User: The target is a C-type cytochrome from a Xanthomonadales bacterium.

Target sequence: MGQHRYMLLSAFIVVTLAACAKEEPAAPDQTAGNTVAAPEDGAGVRTLAQRMARGGKLYAAHCAACHQASGQGLAGAFPPLAGSDYLEAGPAAVTDVILNGLKGPITVNGMVYNSVMPNMSYLGDGDVADVVTFVMNSWGNPGGEVSAGEVSAARSKAVP

Starting minibinder: DEEKEQEKKNFKGFLKLFKKFLKEFKEKLEEGDEEKIKIYYHPYKAFQEVIEYKGEQNPELYELYLEDMKKL

Predicted complex (target, then binder):
């Protein structure tokens, strides 16, 4: 009797483990559990690839005019996003910049940029999450993801 | 002096980029795609905020902007 219930649970667990051990996911960016269940957006789970595709479209529409399609920026005006040491602070710091903007001098890759990036708080939480995730995982950047819930939390700091 | 010349050089590159953007935005207006027009308005405002910020810091840059816009 106990073996019957255990055997059913074991069969389910074994199928899951076998799927995990089946292939090397090439160059995984080492997210916990890889295809992590996305936060609630009223939609199903999104994979990193789906988030990158959606974030890439948002980047092209809202960011590339200044930071350029390849993320190289513009000398003295717009810091690079590609290979940017500023992004080493992680996706939460990038989220804060997008939500609140950035003004005045900063140093990126040893160069000073004294300009303004207006806030982009008009973007919804899911949109911000996907564009930040796109930037962090593009051009050899450090990786990382941010959820719509984390964006919502970050946004609430700017509004009483 | 050298910092000011580099600043003007960088801003001229910025204005070139802004004019390229304006050409693209004009194309979207002519295509009549209202959804894309609304999206392009946000980077347009961002360019304007940069111009205002830089012009407040250095009025010569604002004059360069005005001269460049006359050529459009």
């Amino acid at each position: 009797m106990g073996q019957h219930r255990y055997m059913l649970l074991s069969a389910f667990i074994v199928v899951t483990l076998a799927a995990c051990a089946k292939e090397e996911p090439a160059a995984p960016d080492q997210t916990a559990g890889n295809t992590v269940a996305a936060p609630e957006d009223g939609a199903g789970v999104r994979t990193l690839a789906q988030r990158m595709a959606r974030g890439g479209k948002l980047y092209a529409a809202h960011c590339a005019a200044c930071h350029q399609a390849s993320g190289q920026g513009l000398a003295g005006a717009f810091p690079p996003l590609a290979g940017s040491d500023y992004l080493e602070a992680g996706p939460a710091a990038v989220t804060d910049v997008i939500l609140n903007g950035l003004k005045g001098p900063i140093t990126v890759n040893g160069m000073v940029y004294n300009s303004v990036m207006p806030n982009m708080s008009y973007l919804g939480d899911g949109d911000v999450a996907d564009v930040v995730t796109f930037v962090m995982n593009s051009w050899g950047n450090p990786g990382g993801e941010v959820s719509a819930g984390e964006v919502s939390a970050a946004r609430s700091k700017a509004v009483p | 002096d050298e910092e000011k010349e580099q600043e003007k050089k960088n801003f001229k590159g910025f204005l070139k980029l802004f004019k390229k953007f304006l050409k693209e935005f004009k194309e979207k207006l002519e295509e009549g795609d209202e959804e894309k027009i609304k999206i392009y308005y946000h980077p347009y405002k961002a360019f304007q905020e940069v111009i205002e910020y830089k012009g407040e810091q250095n009025p010569e840059l604002y004059e360069l902007y005005l001269e460049d816009m006359k050529k459009l």

All structures and binding outcomes here are predicted from models of the complex, not measured.

What does K28A do? The binder's K28, in helix 1, has no steady target contact.

Model: Predicted affinity increases, and this variant becomes the reference. A28 makes no steady contact either, but the pose shifts, bringing binder L17 against target L74 and binder P43 against target A65. The benefit is probably indirect.

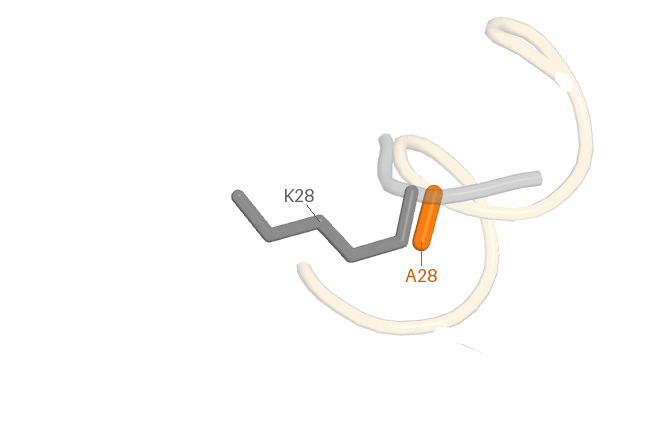
K28A, with the old binder laid onto the new pose and no target residue close enough to draw; close-ups show old side chains in gray, new in orange and target residues in blue. In every panel, a dashed line is a polar contact in that particular model; the text counts only contacts that most of the models share.

User: What about Y41F/P43K/E52Q/Y53I in helix 2? P43 touches target A65, while Y53 lies against K103, N114, S115 and V116 and hydrogen-bonds to N114. The other two lack steady contacts.

Model: Predicted affinity is far lower, with no reliable binding mode. Isoleucine lacks tyrosine's ring and hydroxyl, and lysine may crowd A65, but the causes cannot be separated.

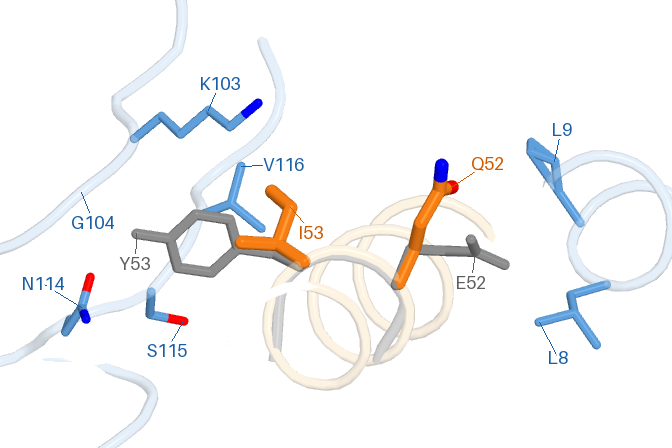
Y53I and E52Q laid onto the earlier pose, near target K103, N114, S115 and V116.

User: And N10Y? Binder N10 rests on the target loop at A75 and G76.

Model: Predicted affinity is essentially unchanged. Y10 touches the same pair, while binder V50 loses target F78 and binder K54 loses its hydrogen bond to the G76 backbone. Those losses may offset any benefit from the ring.

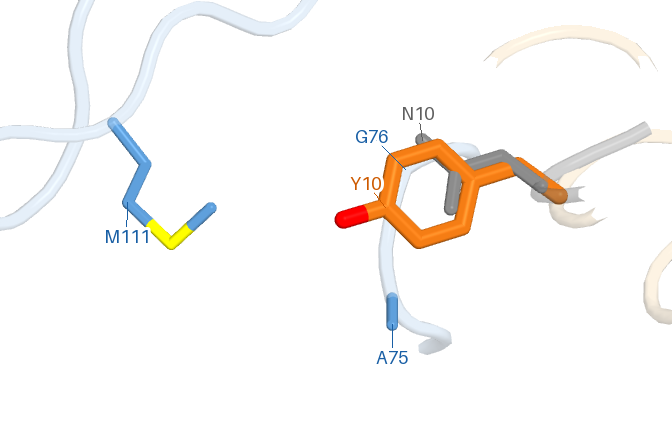
N10Y beside target A75, G76 and M111.

User: Next is F14G/A46I/F47Y/Y62L. F14 meets target L74, A77 and F78, A46 meets P118, and F47 covers A65, C66 and F78. Y62 has no steady partner.

Model: The calculation strongly disfavors it and cannot place the binder with confidence. Glycine removes a hydrophobic side chain and may loosen helix 1, while the additions at 46 and 47 may not fit.

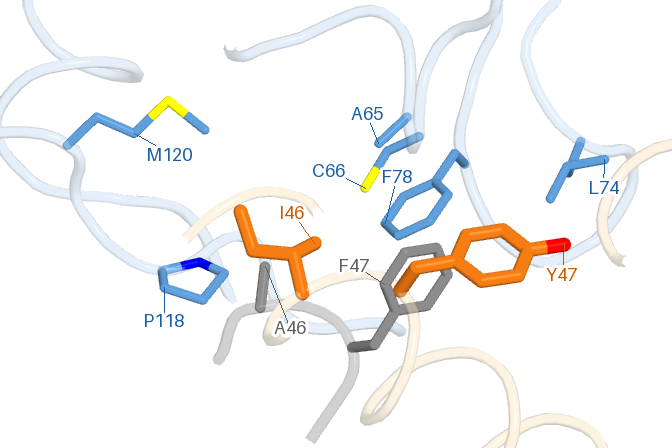
F47Y and A46I among target A65, C66, F78 and P118.

User: How does L17F/H42A/F47V/Y62F fare? L17 touches target Q68, L74 and F78, and H42 touches Y122. F47 and Y62 are as before.

Model: Predicted affinity decreases sharply, and no dependable pose emerges. Shrinking 42 and 47 could leave gaps, while phenylalanine could be too bulky at 17.

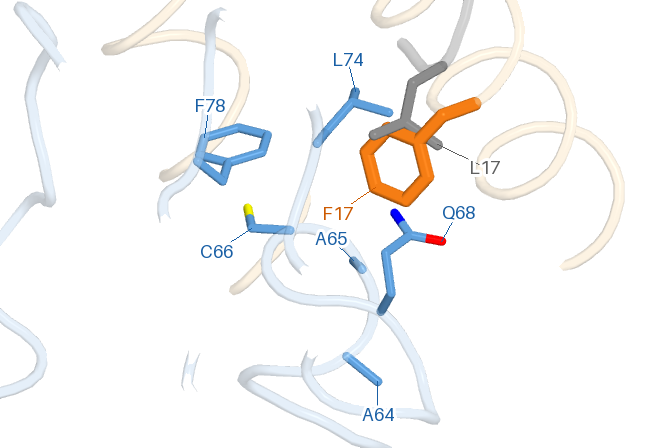
L17F near target Q68, L74 and F78.

User: Consider F14I/K38E/I39F/H42W. F14 contacts target L74, A77 and F78, I39 contacts A61 and H62, and H42 contacts Y122. K38 has no steady contact.

Model: Predicted affinity stays about level. In a shifted pose, I14 keeps A77 and F78, F39 meets A60 and A61, and W42 spans H62 and Y122. Binder N10 leaves A75 but hydrogen-bonds to the G76 backbone, and binder Y53 loses N114. Gains and losses plausibly cancel.

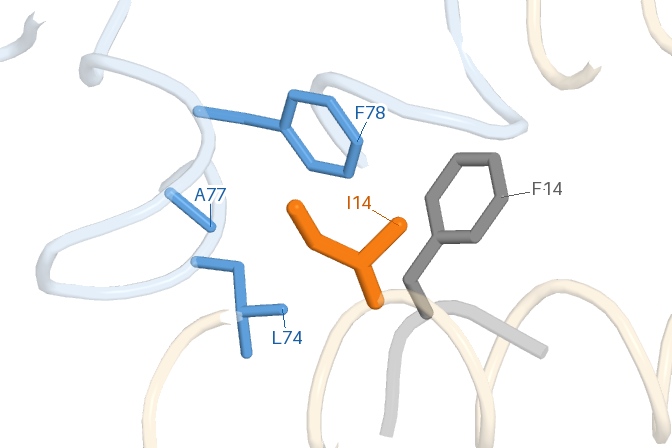
F14I beside target L74, A77 and F78.

User: What happens with V50T? Binder V50 sits against target F78 and V116.

Model: Predicted affinity is much lower, and the pose becomes uncertain. Threonine has nearly valine's shape but swaps a methyl for a hydroxyl, which probably goes unsatisfied between these hydrophobic residues.

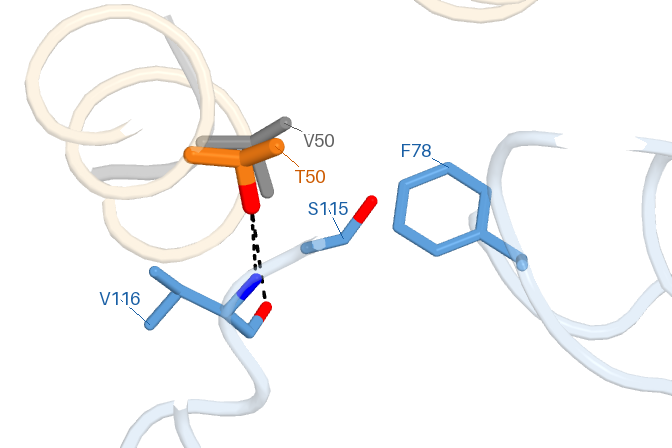
V50T near target F78, S115 and V116.

User: And Y62F alone? Binder Y62, in helix 3, makes no steady target contact.

Model: The calculation is largely indifferent. The pose shifts and F62 reaches target L9, to no clear benefit. This suggests Y62F did not drive the loss when combined with L17F/H42A/F47V.

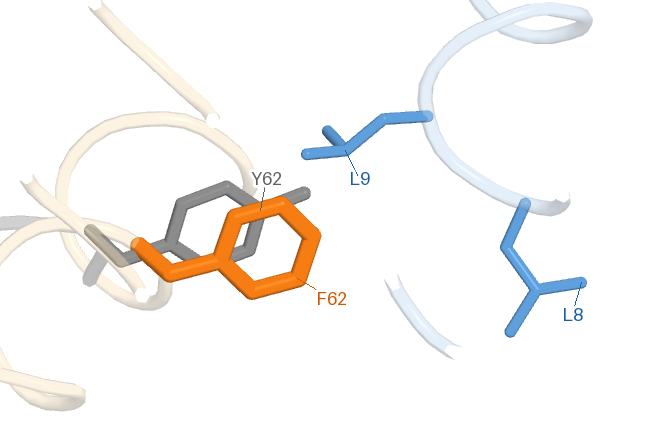
Y62F near target L8 and L9.

User: Take L17R/H42Y/E52Y/K54E. L17 touches target Q68, L74 and F78, and H42 touches Y122. K54 rests on S115 and hydrogen-bonds to the backbones of G76 and N114. E52 has no steady partner.

Model: It is heavily disfavored by the calculation, leaving no trustworthy pose. Arginine brings charge to a mostly hydrophobic patch, and glutamate cannot donate lysine's hydrogen bonds. Either could contribute.

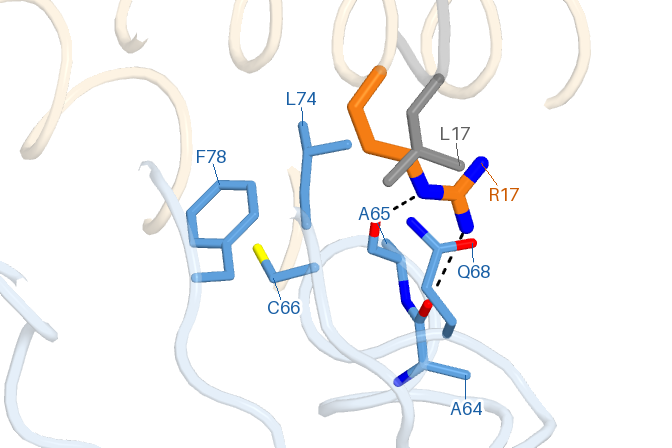
L17R near target Q68, L74 and F78.

User: What about E2K/N10Y/V50Y/D68E? N10 touches target A75 and G76, and V50 touches F78 and V116. Neither E2 nor D68 has a steady contact.

Model: Predicted affinity is higher, making this the reference. The pose shifts, Y10 adds M111, and Y50 spreads across A77, F78, S115 and V116. The binder gives up L17's contact with Q68, F21's with A65, and K54's bond to G76.

N10Y alone was neutral, so V50Y is a plausible contributor, though it is not isolated. Unlike threonine, tyrosine offers a broad nonpolar face with its hydroxyl at the far tip.

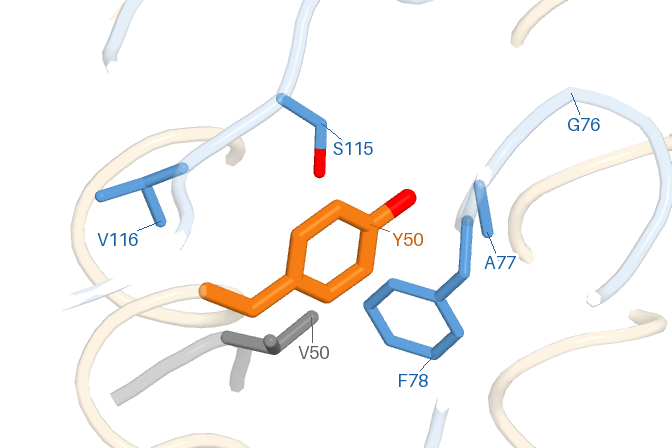
V50Y against target A77, F78, S115 and V116.

User: Now G13S/F14S/E52V/E56Q. G13 grazes target L74, F14 contacts F78, and E52 contacts Y6. E56 has no steady partner.

Model: Predicted affinity decreases. In a shifted pose, S13 meets L74 and binder F21 regains A65, but S14 only brushes L74, A77 and F78, V52 loses Y6, and binder Y10 loses M111. Reduced hydrophobic cover at 14 may matter, since the variant with isoleucine there held level.

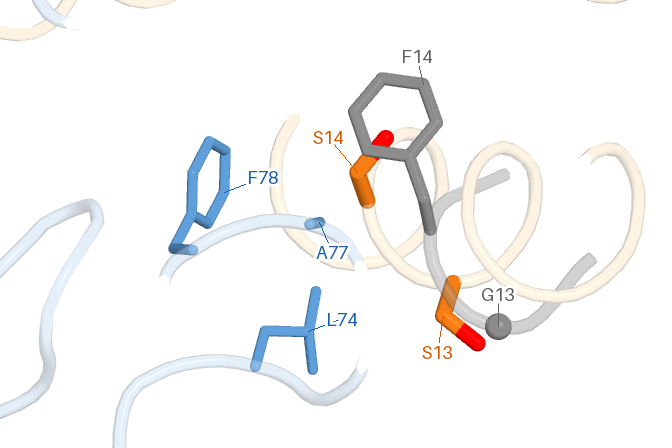
F14S and G13S near target L74, A77 and F78.

User: How about Y44L/Y50H/Y53E/E56Q? Y50 covers target A77, F78, S115 and V116. Y53 contacts K103, S115 and V116 and hydrogen-bonds to N114. Y44 and E56 lack steady contacts.

Model: Predicted affinity is far lower, without a credible pose. Both tyrosines flanking V116 become more polar residues, which likely undermines that hydrophobic packing.

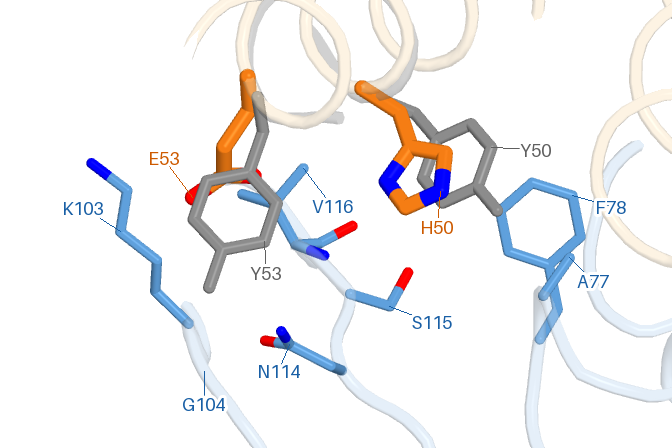
Y50H and Y53E laid onto the earlier pose, near target F78, K103, N114 and V116.

User: And G13N? Binder G13 only skims target L74.

Model: Predicted affinity hardly moves. N13 also just skims L74, suggesting a position at the rim of the interface.

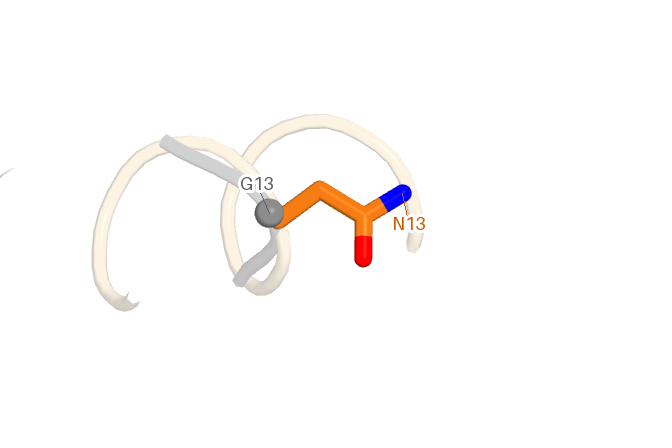
G13N, with no target residue close enough to draw.

User: What does H42F/Y44W/E52M/E56K do? H42 touches target Y122 and E52 touches Y6, while Y44 and E56 have no steady contacts.

Model: The calculation disfavors it by a wide margin. The pose shifts, F42 meets M120 and Y122, and W44 brushes T16, while M52 loses Y6 and binder Y10 loses M111. These modest changes do not explain so large a drop.

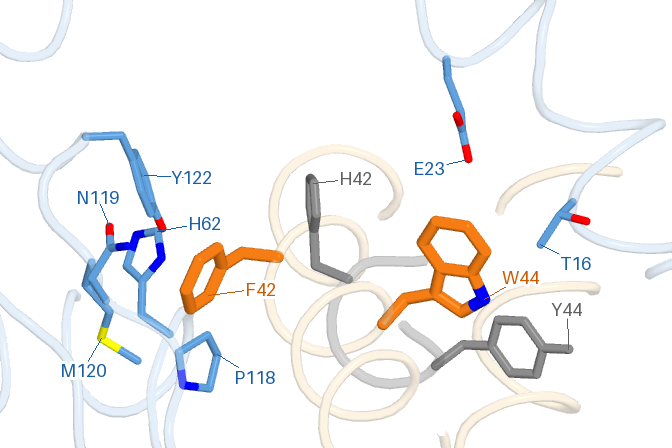
H42F and Y44W with target T16, M120 and Y122.

User: Consider Y10N/Y44F/A46N/F47Y. Y10 touches target A75, G76 and M111, A46 touches P118, and F47 touches A65, C66 and F78. Y44 has no steady partner.

Model: Predicted affinity decreases steeply, and the binder's placement is unreliable. N46 and Y47 may bury polar groups against nonpolar surface. Every variant replacing F47 fares badly, although each carries other mutations.

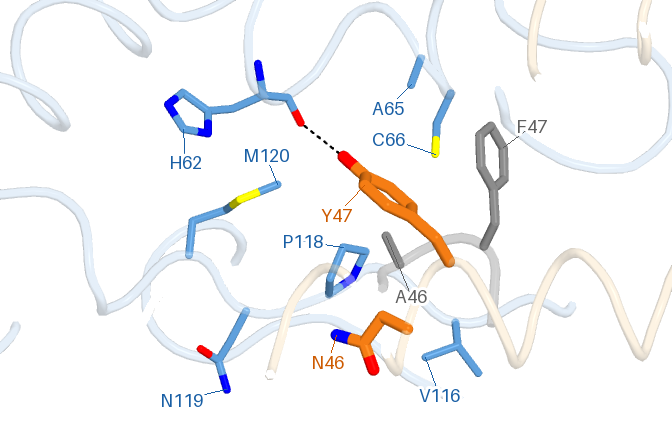
F47Y and A46N near target A65, C66 and P118.

User: What about K16E/K38E/Y40K/P43A? K38 grazes target E23 and E24, and P43 rests on A65. K16 and Y40 have no steady contacts.

Model: Predicted affinity increases, and this becomes the reference. The pose shifts, A43 only brushes A65, and binder I39 regains target H62. E16, E38 and K40 make no steady contacts. Replacing proline may steady helix 2, but no mutation can be credited individually.

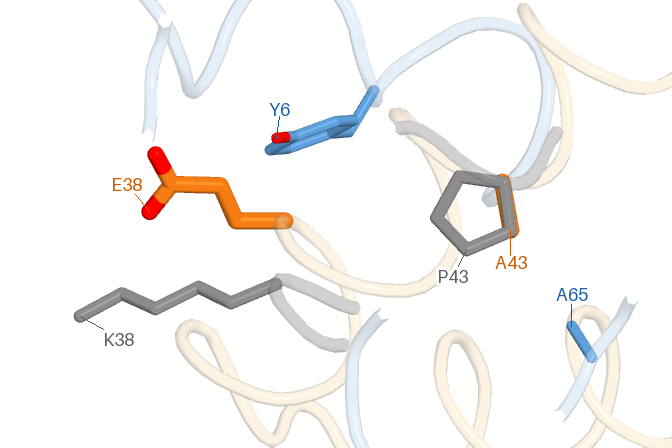
K38E and P43A, with the old binder laid onto the new pose, near target Y6 and A65.

User: Which design is best overall?

Model: This latest reference, carrying E2K/N10Y/K16E/K28A/K38E/Y40K/P43A/V50Y/D68E. Its modeled interface is confident, and its predicted affinity is far higher than the starting design's.

Final sequence: DKEKEQEKKYFKGFLELFKKFLKEFKEALEEGDEEKIEIKYHAYKAFQEYIEYKGEQNPELYELYLEEMKKL

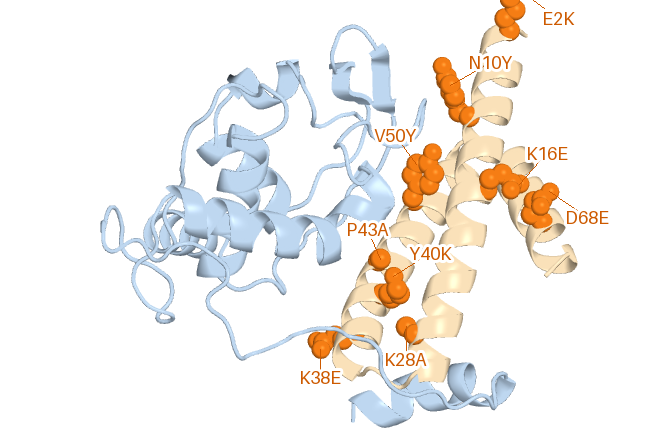
The final complex, with the target pale blue, the binder pale orange and side chains that differ from the start as orange spheres.

User: What does this target want from a binder?

Model: The predictions favor hydrophobic cover around target F78, supplied by binder F14, L17, F47 and Y50. Isoleucine appears tolerable at 14, while leucine at 17 and phenylalanine at 47 are best kept. Position 50 suits valine or, in the best design, tyrosine.

Binder Y53 extends the packing over target K103 and V116, and joins K54 and Q57 in hydrogen-bonding to target N114. Around this core, binder Y10 rests on A75 and G76, I39 on A61 and H62, H42 on Y122, and the small A46 on P118 alongside E49.

The clearest thing to avoid is threonine at 50. Variants with polar or charged replacements at 14, 17, 46, 47 or 53 are also disfavored, though that evidence comes from combined mutations.